Mutating a nanobody against a Flavobacterium DUF4296 protein

The starting design is a 125-residue nanobody, set against mostly loop segments of a DUF4296 domain-containing protein from Flavobacterium. Every structure and every change in binding described here is a computational prediction, unconfirmed by measurement.

Target: MKTIMSFLFVLVLSISSYAQEKNITPQNKLQADIKNGTVTLYVLSGIVSSATPADKGFLEKYNVKYHDFGCVIPENIDYYREYNLLVLQYLKKKFGTKWEKDVRKNILGSKEWKTKK

Starting design: QVQLQESGGGLVQAGGSLRLSCAASGRTSSIRIMGWFRKAPGKEREFVAAINLNDGSSYYADSVKGRFAFSRDNAKNTVYLQMNSLKPEDTAVYYCVAFVFEDDDGDSYDVYEYWGQGTQVTVSS

Folding the sequences together gives this model.
Amino acid sequence: MKTIMSFLFVLVLSISSYAQEKNITPQNKLQADIKNGTVTLYVLSGIVSSATPADKGFLEKYNVKYHDFGCVIPENIDYYREYNLLVLQYLKKKFGTKWEKDVRKNILGSKEWKTKK
Amino acid sequence: QVQLQESGGGLVQAGGSLRLSCAASGRTSSIRIMGWFRKAPGKEREFVAAINLNDGSSYYADSVKGRFAFSRDNAKNTVYLQMNSLKPEDTAVYYCVAFVFEDDDGDSYDVYEYWGQGTQVTVSS
Repeated sequence: MKTIMSFLFVLVLSISSYAQEKNITPQNKLQADIKNGTVTLYVLSGIVSSATPADKGFLEKYNVKYHDFGCVIPENIDYYREYNLLVLQYLKKKFGTKWEKDVRKNILGSKEWKTKK
Repeated sequence: QVQLQESGGGLVQAGGSLRLSCAASGRTSSIRIMGWFRKAPGKEREFVAAINLNDGSSYYADSVKGRFAFSRDNAKNTVYLQMNSLKPEDTAVYYCVAFVFEDDDGDSYDVYEYWGQGTQVTVSS
């Protein structure tokens, strides 16, 4: 019966080492967001509000929401560019290319996506 | 490209004021947002303030709200940060940043960051 206890102890340690709030990688964030149904595309629009009715349709079709920083520049903008690119790869794998006509043009990393694919 | 030149830093006693300026040159018509970040020894770089150059709206970190204010002169390429009621905690290197939003053929947008060299602000107690 000691083998069962040892197995559970190792699993708990592994989970806690990835739960560090300060060092969540974009890859780990996406995995958690997929599990929780909270996948997000980040936008830096430079205006007070950028929410549109199309955001609701995108959420309904793909279960992906938007977060717009507006004029509040995030400390590490490249973190959100990397995360967004991973989200786009996830969308392509899950839904093919149909989502591309529906996605906002002004998400962080959109230029890099256009040149990489 | 965009080049930024900060000035106006220096040494000031607590409760004093300084006015930082940031002059932009190069492809300045593409700049939508200008802002300030600061870096103190042993701390991560933090957001201080930003201004939208198209409509003049501004946003401030909570730690400076009510004490710091943007202004700009008649030349649209220069912004100022008036820093009042300065505290020792405001001691840092202050960096100006310009955010350029590139509109490609209408299919995608991206944001490019251009940073100044920084200006030291020191607030003595």

Residues are numbered sequentially along each chain, without an antibody numbering scheme. The binder's Ile33, Phe37, Phe47 and Phe99 gather around target Ile73, with Tyr59 against neighboring Val72. Binder Phe99, Phe101 and Val111 cover target Leu44. The binder's Arg32 and Asn52 hydrogen-bond to the target backbone at Ser45 and Gly46, while its Asp110 and Glu113 form salt bridges with target Arg81.

Design 1. Binder Gly106, in CDR3, has no steady contact with the target and is mutated to Ser. Given this mutation, the model expects binding to be essentially unaltered. Serine finds no lasting partner either, so this position probably lies outside the interface.

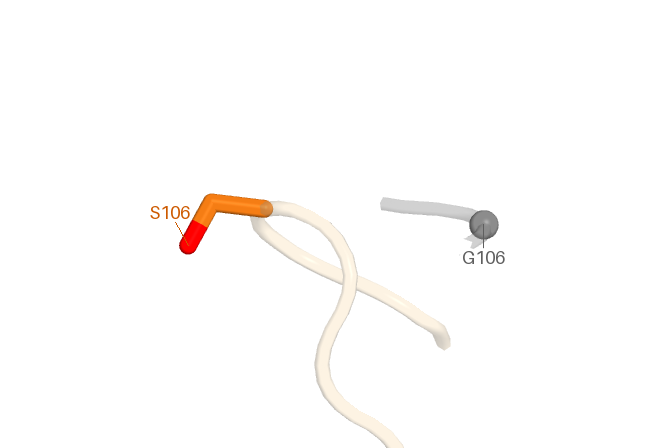
Gly106 to Ser, with no target residue near enough to draw; close-ups show the old side chain in gray, the new in orange and target residues in blue. Throughout, dashed lines are the polar contacts of just the one model drawn; a bond that most other predictions lack is treated as absent in the text.

Design 2. Binder Tyr109, in CDR3, only grazes target Lys105, Asn106, Ser110 and Lys111, and is mutated to Lys. In the prediction, this appears to boost binding, and the design becomes the running best. Residue 109 now makes a backbone-to-backbone hydrogen bond with target Asn106. That bond does not use lysine's charge, so the benefit may come from shedding a bulky ring and letting the loop settle.

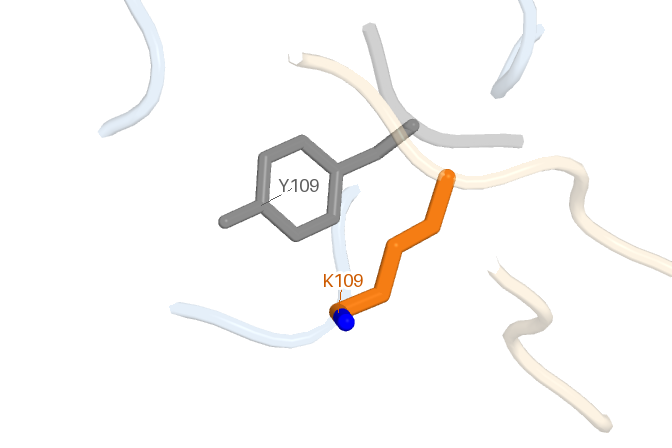
Tyr109 to Lys, with no target residue near enough to draw.

Design 3. Binder Ile33, in CDR1, rests against target Cys71 and Ile73, and is mutated to Arg. The variant is predicted to engage the target far less strongly than the running best. It has no reliable docked arrangement, so its contacts cannot be read. A long, charged side chain is probably hard to bury on this nonpolar patch.

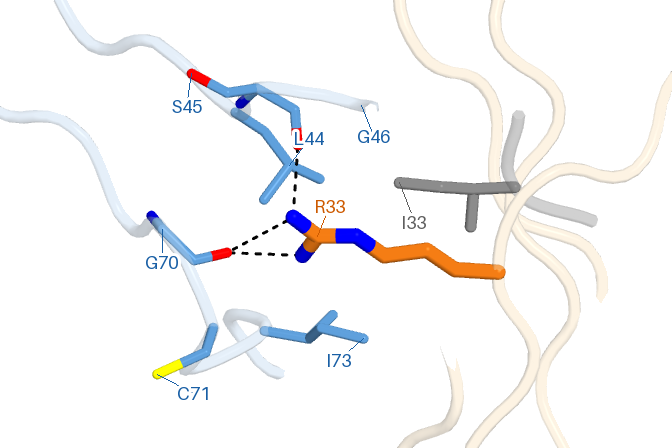
Ile33 to Arg, with target Leu44, Ser45, Gly46, Gly70, Cys71 and Ile73.

Design 4. The same Ile33, lying on target Cys71 and Ile73, is mutated to Trp. Its computed fit is far worse than that of the running best, and the model cannot place the binder with confidence. Tryptophan is hydrophobic, which suggests that size and shape also matter here: its double ring may not fit.

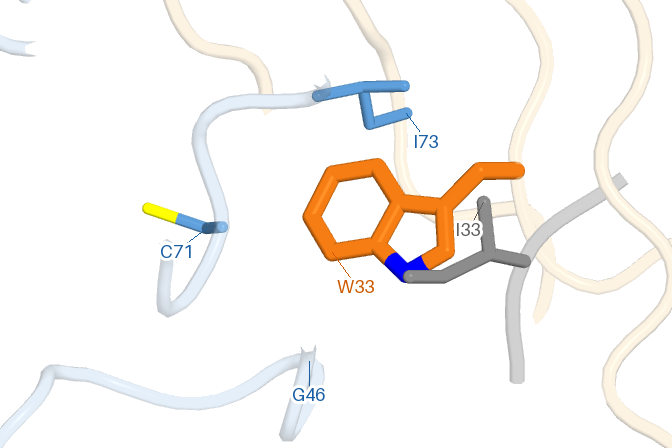
Ile33 to Trp, with target Gly46, Cys71 and Ile73.

Design 5. Binder Asp110 is mutated to Gly. In the running best, this CDR3 aspartate lies against target Lys105 and forms a salt bridge with Lys114. According to the prediction, the mutation makes the binder better at holding the target, and it is carried forward with Lys109. Glycine only brushes target Lys105 and Asn106, so the contacts do not explain the gain. An exposed salt bridge is often worth little, and glycine may let the loop bend more comfortably.

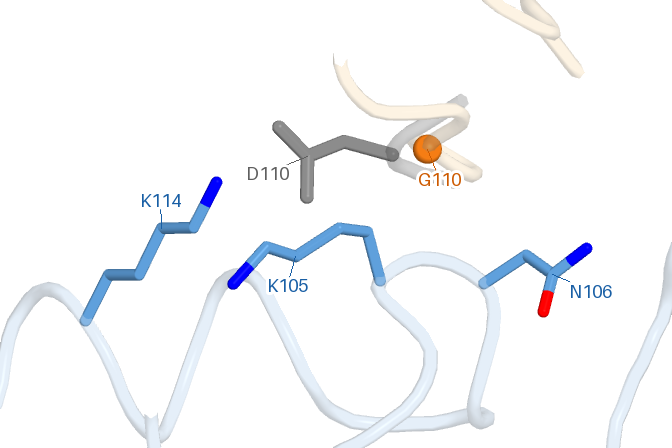
Asp110 to Gly, with target Lys105, Asn106 and Lys114.

Design 6. Binder Lys109, whose backbone bonds to that of target Asn106, is mutated to Glu. The model expects about the same binding, and lysine stays. Glutamate loses the hydrogen bond and makes only glancing contact with target Lys105 and Asn106. Since a reversal is tolerated, charge probably counts for little at this position.

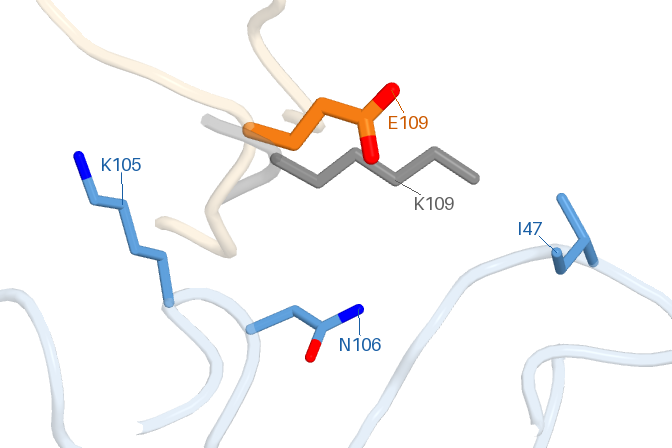
Lys109 to Glu, with target Ile47, Lys105 and Asn106.

Design 7. Binder Lys109, with the same bond to target Asn106, is next mutated to Val. In the model, the change appears neutral and is not kept. Valine also skims target Lys105 and Asn106 without the hydrogen bond, and apparently finds no hydrophobic pocket to fill.

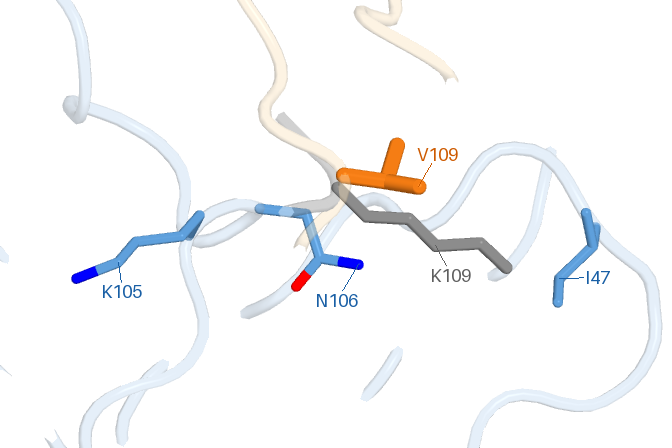
Lys109 to Val, with target Ile47, Lys105 and Asn106.

Design 8. Binder Glu113, in CDR3, forms a salt bridge with target Arg81 and is mutated to Gly. The variant is predicted to engage the target much less strongly than the running best, and no dependable complex emerges. Unlike the ion pair at position 110, this one may be an anchor, although added backbone flexibility could also contribute to the loss.

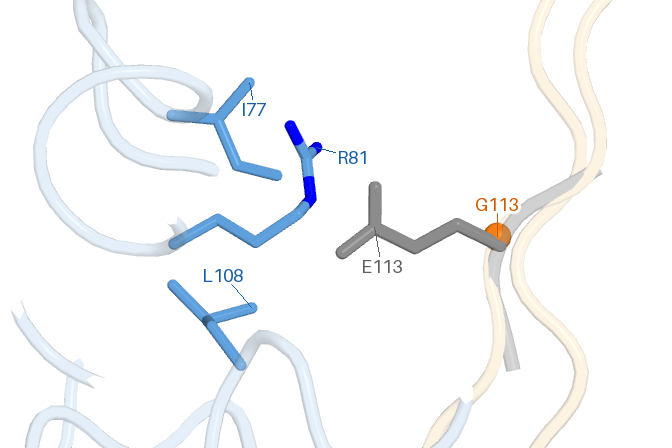
Glu113 to Gly, with target Ile77, Arg81 and Leu108.

Design 9. Binder Lys109, still bonded through its backbone to target Asn106, is mutated to Ala. The computed fit roughly equals that of the running best, which stands. Alanine leans on target Lys105, and the backbones of binder Ala109 and Asp107 both hydrogen-bond to target Lys114. The loop seems to have several comparable arrangements. With Lys, Glu, Val and Ala all alike, the gain in design 2 probably owes more to losing tyrosine than to acquiring lysine.

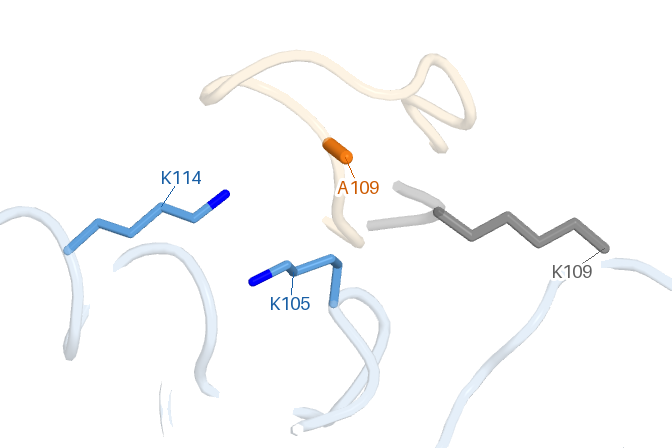
Lys109 to Ala, with target Lys105 and Lys114.

Design 10. Binder Tyr112, in CDR3, lies against target Lys111 and hydrogen-bonds to Lys114, and is mutated to Phe. According to the prediction, the binder is no better or worse at holding the target, so tyrosine remains. The ring keeps its contact with Lys111, the hydrogen bond disappears, and binder Val111 gains contact with target Leu44. The hydroxyl seems dispensable, or else the new packing offsets its loss.

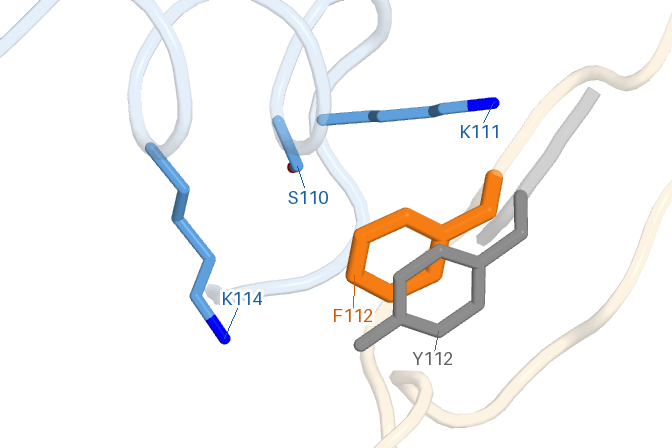
Tyr112 to Phe, with target Ser110, Lys111 and Lys114.

Design 11. Two CDR3 mutations come together, Phe101 to Asn and Val111 to Lys. The phenylalanine covers target Leu44, Ser45 and Gly46, and the valine touches target Asn106. Given this pair, the model expects greatly diminished binding and settles on no convincing placement. Asparagine gives up a broad nonpolar face, and lysine brings positive charge toward a lysine-rich stretch of the target. Either could be responsible.

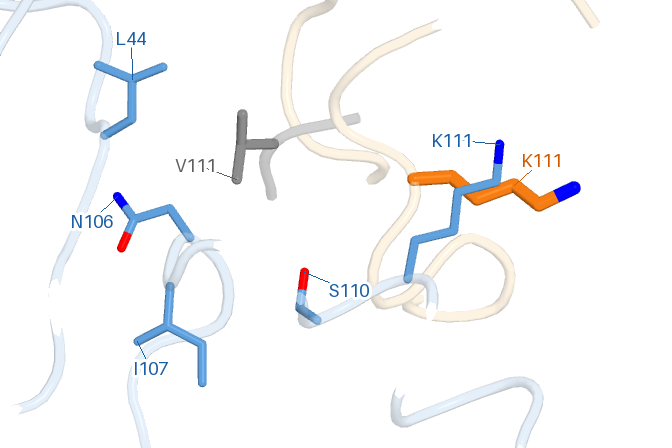
Val111 to Lys, with target Leu44, Asn106, Ile107, Ser110 and Lys111.

Design 12. The binder's Ile33 is mutated to Val and its Gly110 to Leu. The isoleucine contacts target Ile73, while the glycine only brushes target Lys105 and Asn106. In the prediction, the pair appears to compromise binding severely, leaving the docking uncertain. Valine may be too short to fill its place, or leucine may crowd or stiffen CDR3. This design cannot separate the two effects.

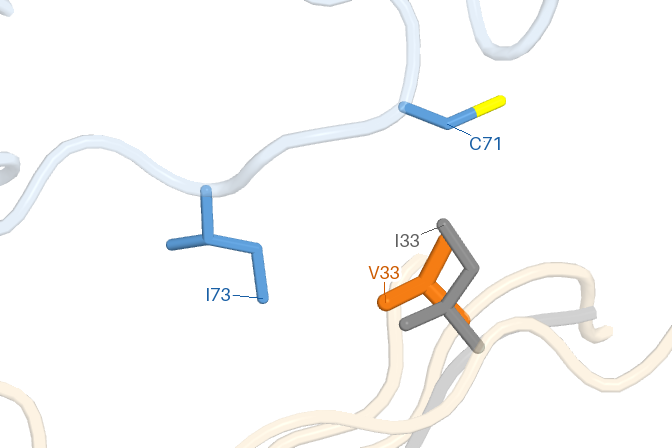
Ile33 to Val, with target Cys71 and Ile73.

Design 13. Binder Arg32, in CDR1, hydrogen-bonds to the backbone of target Gly46 and is mutated to Tyr. The variant is predicted to engage the target far less strongly than the running best, with no trustworthy arrangement of the two chains. Flexible arginine is well suited to reaching a backbone carbonyl, and a rigid ring may miss that partner or obstruct the target loop.

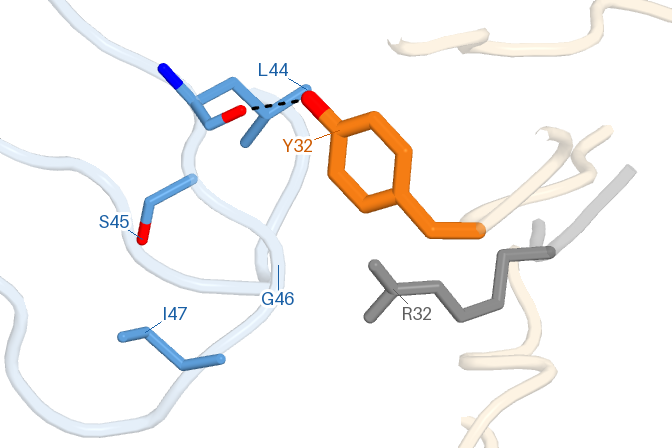
Arg32 to Tyr, with target Leu44, Ser45, Gly46 and Ile47.

Design 14. The binder's Ile33 is mutated to Leu and its Tyr59, in CDR2, to Arg. In the running best, the isoleucine touches target Ile73 and the tyrosine has no persistent contact. The computed fit is better, and both mutations are carried forward. Leucine meets target Cys71 as well as Ile73. Arginine lies along target Val72, hydrogen-bonds to the backbone of Ile73 and forms a salt bridge with Glu75. Binder Glu113 also comes to rest against target Arg81. Leucine preserves nonpolar bulk and arginine complements an acidic loop, but neither can be credited alone.

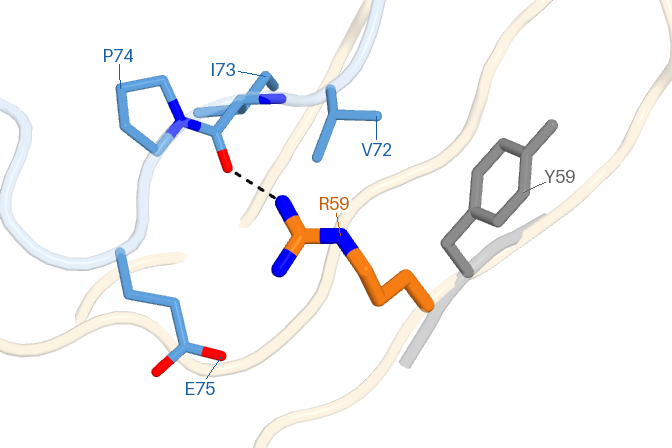
Tyr59 to Arg, with target Val72, Ile73, Pro74 and Glu75.

Design 15. The binder's Leu33, on target Cys71 and Ile73, is mutated to Arg, and its Ser108, which grazes target Lys105 from CDR3, to Lys. According to the prediction, the binder becomes much worse at holding the target and cannot be confidently docked. Arginine at 33 was enough for such a loss in design 3, making it the likelier cause. The effect of a lysine near target Lys105 remains unknown.

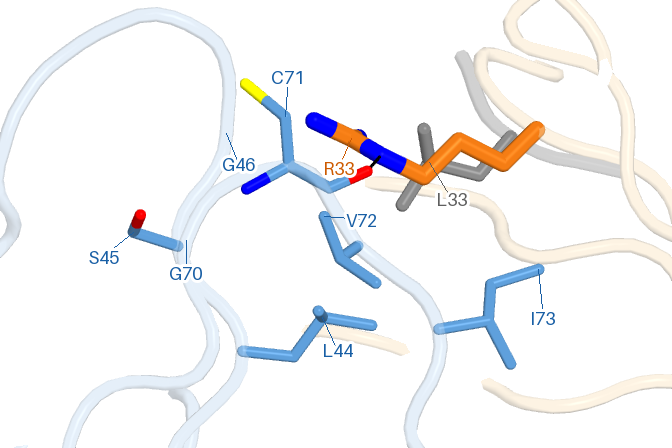
Leu33 to Arg, with target Leu44, Ser45, Gly46, Gly70, Cys71, Val72 and Ile73.

Design 16. Binder Phe99, in CDR3, contacts target Leu44, Ile73 and Ile77, and is mutated to Ile. The model expects improved binding, and this becomes the running best. Isoleucine keeps Leu44 and Ile73, while binder Glu113 picks up contact with Ile77. The backbone bond between binder Lys109 and target Asn106, which had lapsed, returns. A smaller hydrophobic side chain may let its neighbors seat more closely.

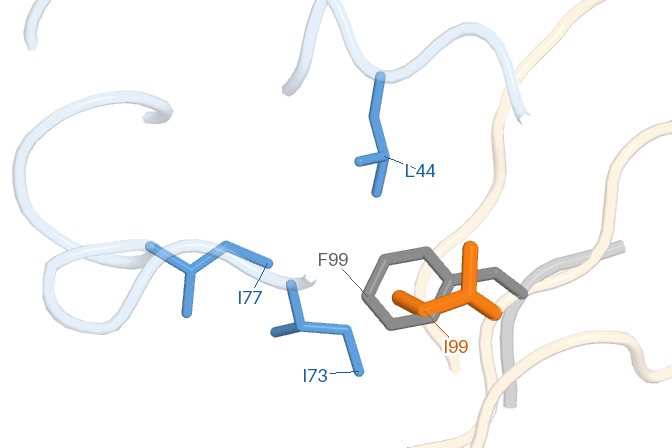
Phe99 to Ile, with target Leu44, Ile73 and Ile77.

Design 17. The binder's Ser29, in CDR1 and without steady target contact, is mutated to Phe, and its Ser108, resting on target Lys105, to Gly. In the model, the pair appears neutral and is not kept. Phenylalanine finds no partner, glycine only skims Lys105, and the backbone bond from binder Lys109 to target Asn106 is lost. Both positions seem peripheral, though opposing effects could cancel.

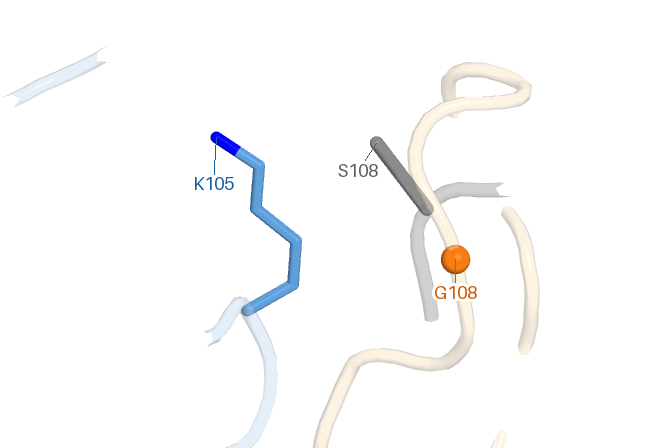
Ser108 to Gly, with target Lys105.

The best overall is design 16, which carries Ile33 to Leu, Tyr59 to Arg, Phe99 to Ile, Tyr109 to Lys and Asp110 to Gly. It is predicted to bind far better than the starting design, with a confidently modelled interface.

Final design: QVQLQESGGGLVQAGGSLRLSCAASGRTSSIRLMGWFRKAPGKEREFVAAINLNDGSSRYADSVKGRFAFSRDNAKNTVYLQMNSLKPEDTAVYYCVAIVFEDDDGDSKGVYEYWGQGTQVTVSS

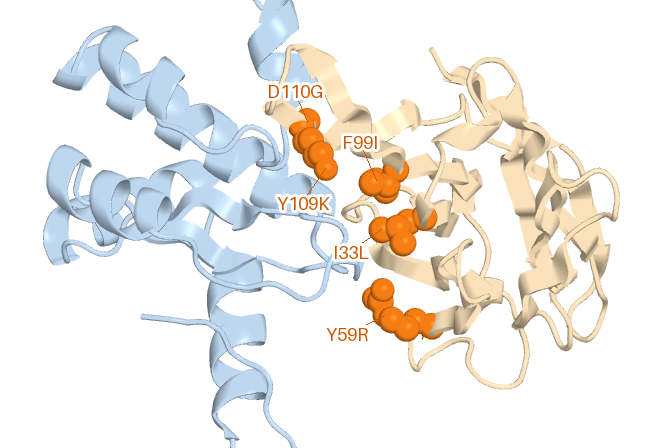
The final complex, with the target in pale blue, the binder in pale orange and side chains that differ from the start as orange spheres.

The predictions favor a closely fitted hydrophobic center on target Leu44, Cys71, Ile73 and Ile77. Binder position 33 suits Leu or Ile, and position 99 does better with Ile than Phe. Phe101 and Val111 cover target Leu44 and are best retained, though they were only changed together. Framework Phe37 and Trp115 add packing on target Ile77 but were never varied.

Around this center, the predictions favor Glu113 opposite target Arg81 and, in company with Leu33, Arg59 along target Val72 and Ile73, although its salt bridge to Glu75 does not persist in the final model. An untested framework residue, Arg45, pairs with target Asp78. Arg32 is also worth keeping, even though it shows no steady contact in the final complex. Facing the target's lysine-rich stretch, the binder does best with Gly at 110, accepts several nonaromatic residues at 109, and takes either Tyr or Phe at 112. The choices to avoid, on these predictions, are Arg or Trp at 33, Tyr at 32, Gly at 113, and the pairings of Asn101 with Lys111 and Val33 with Leu110.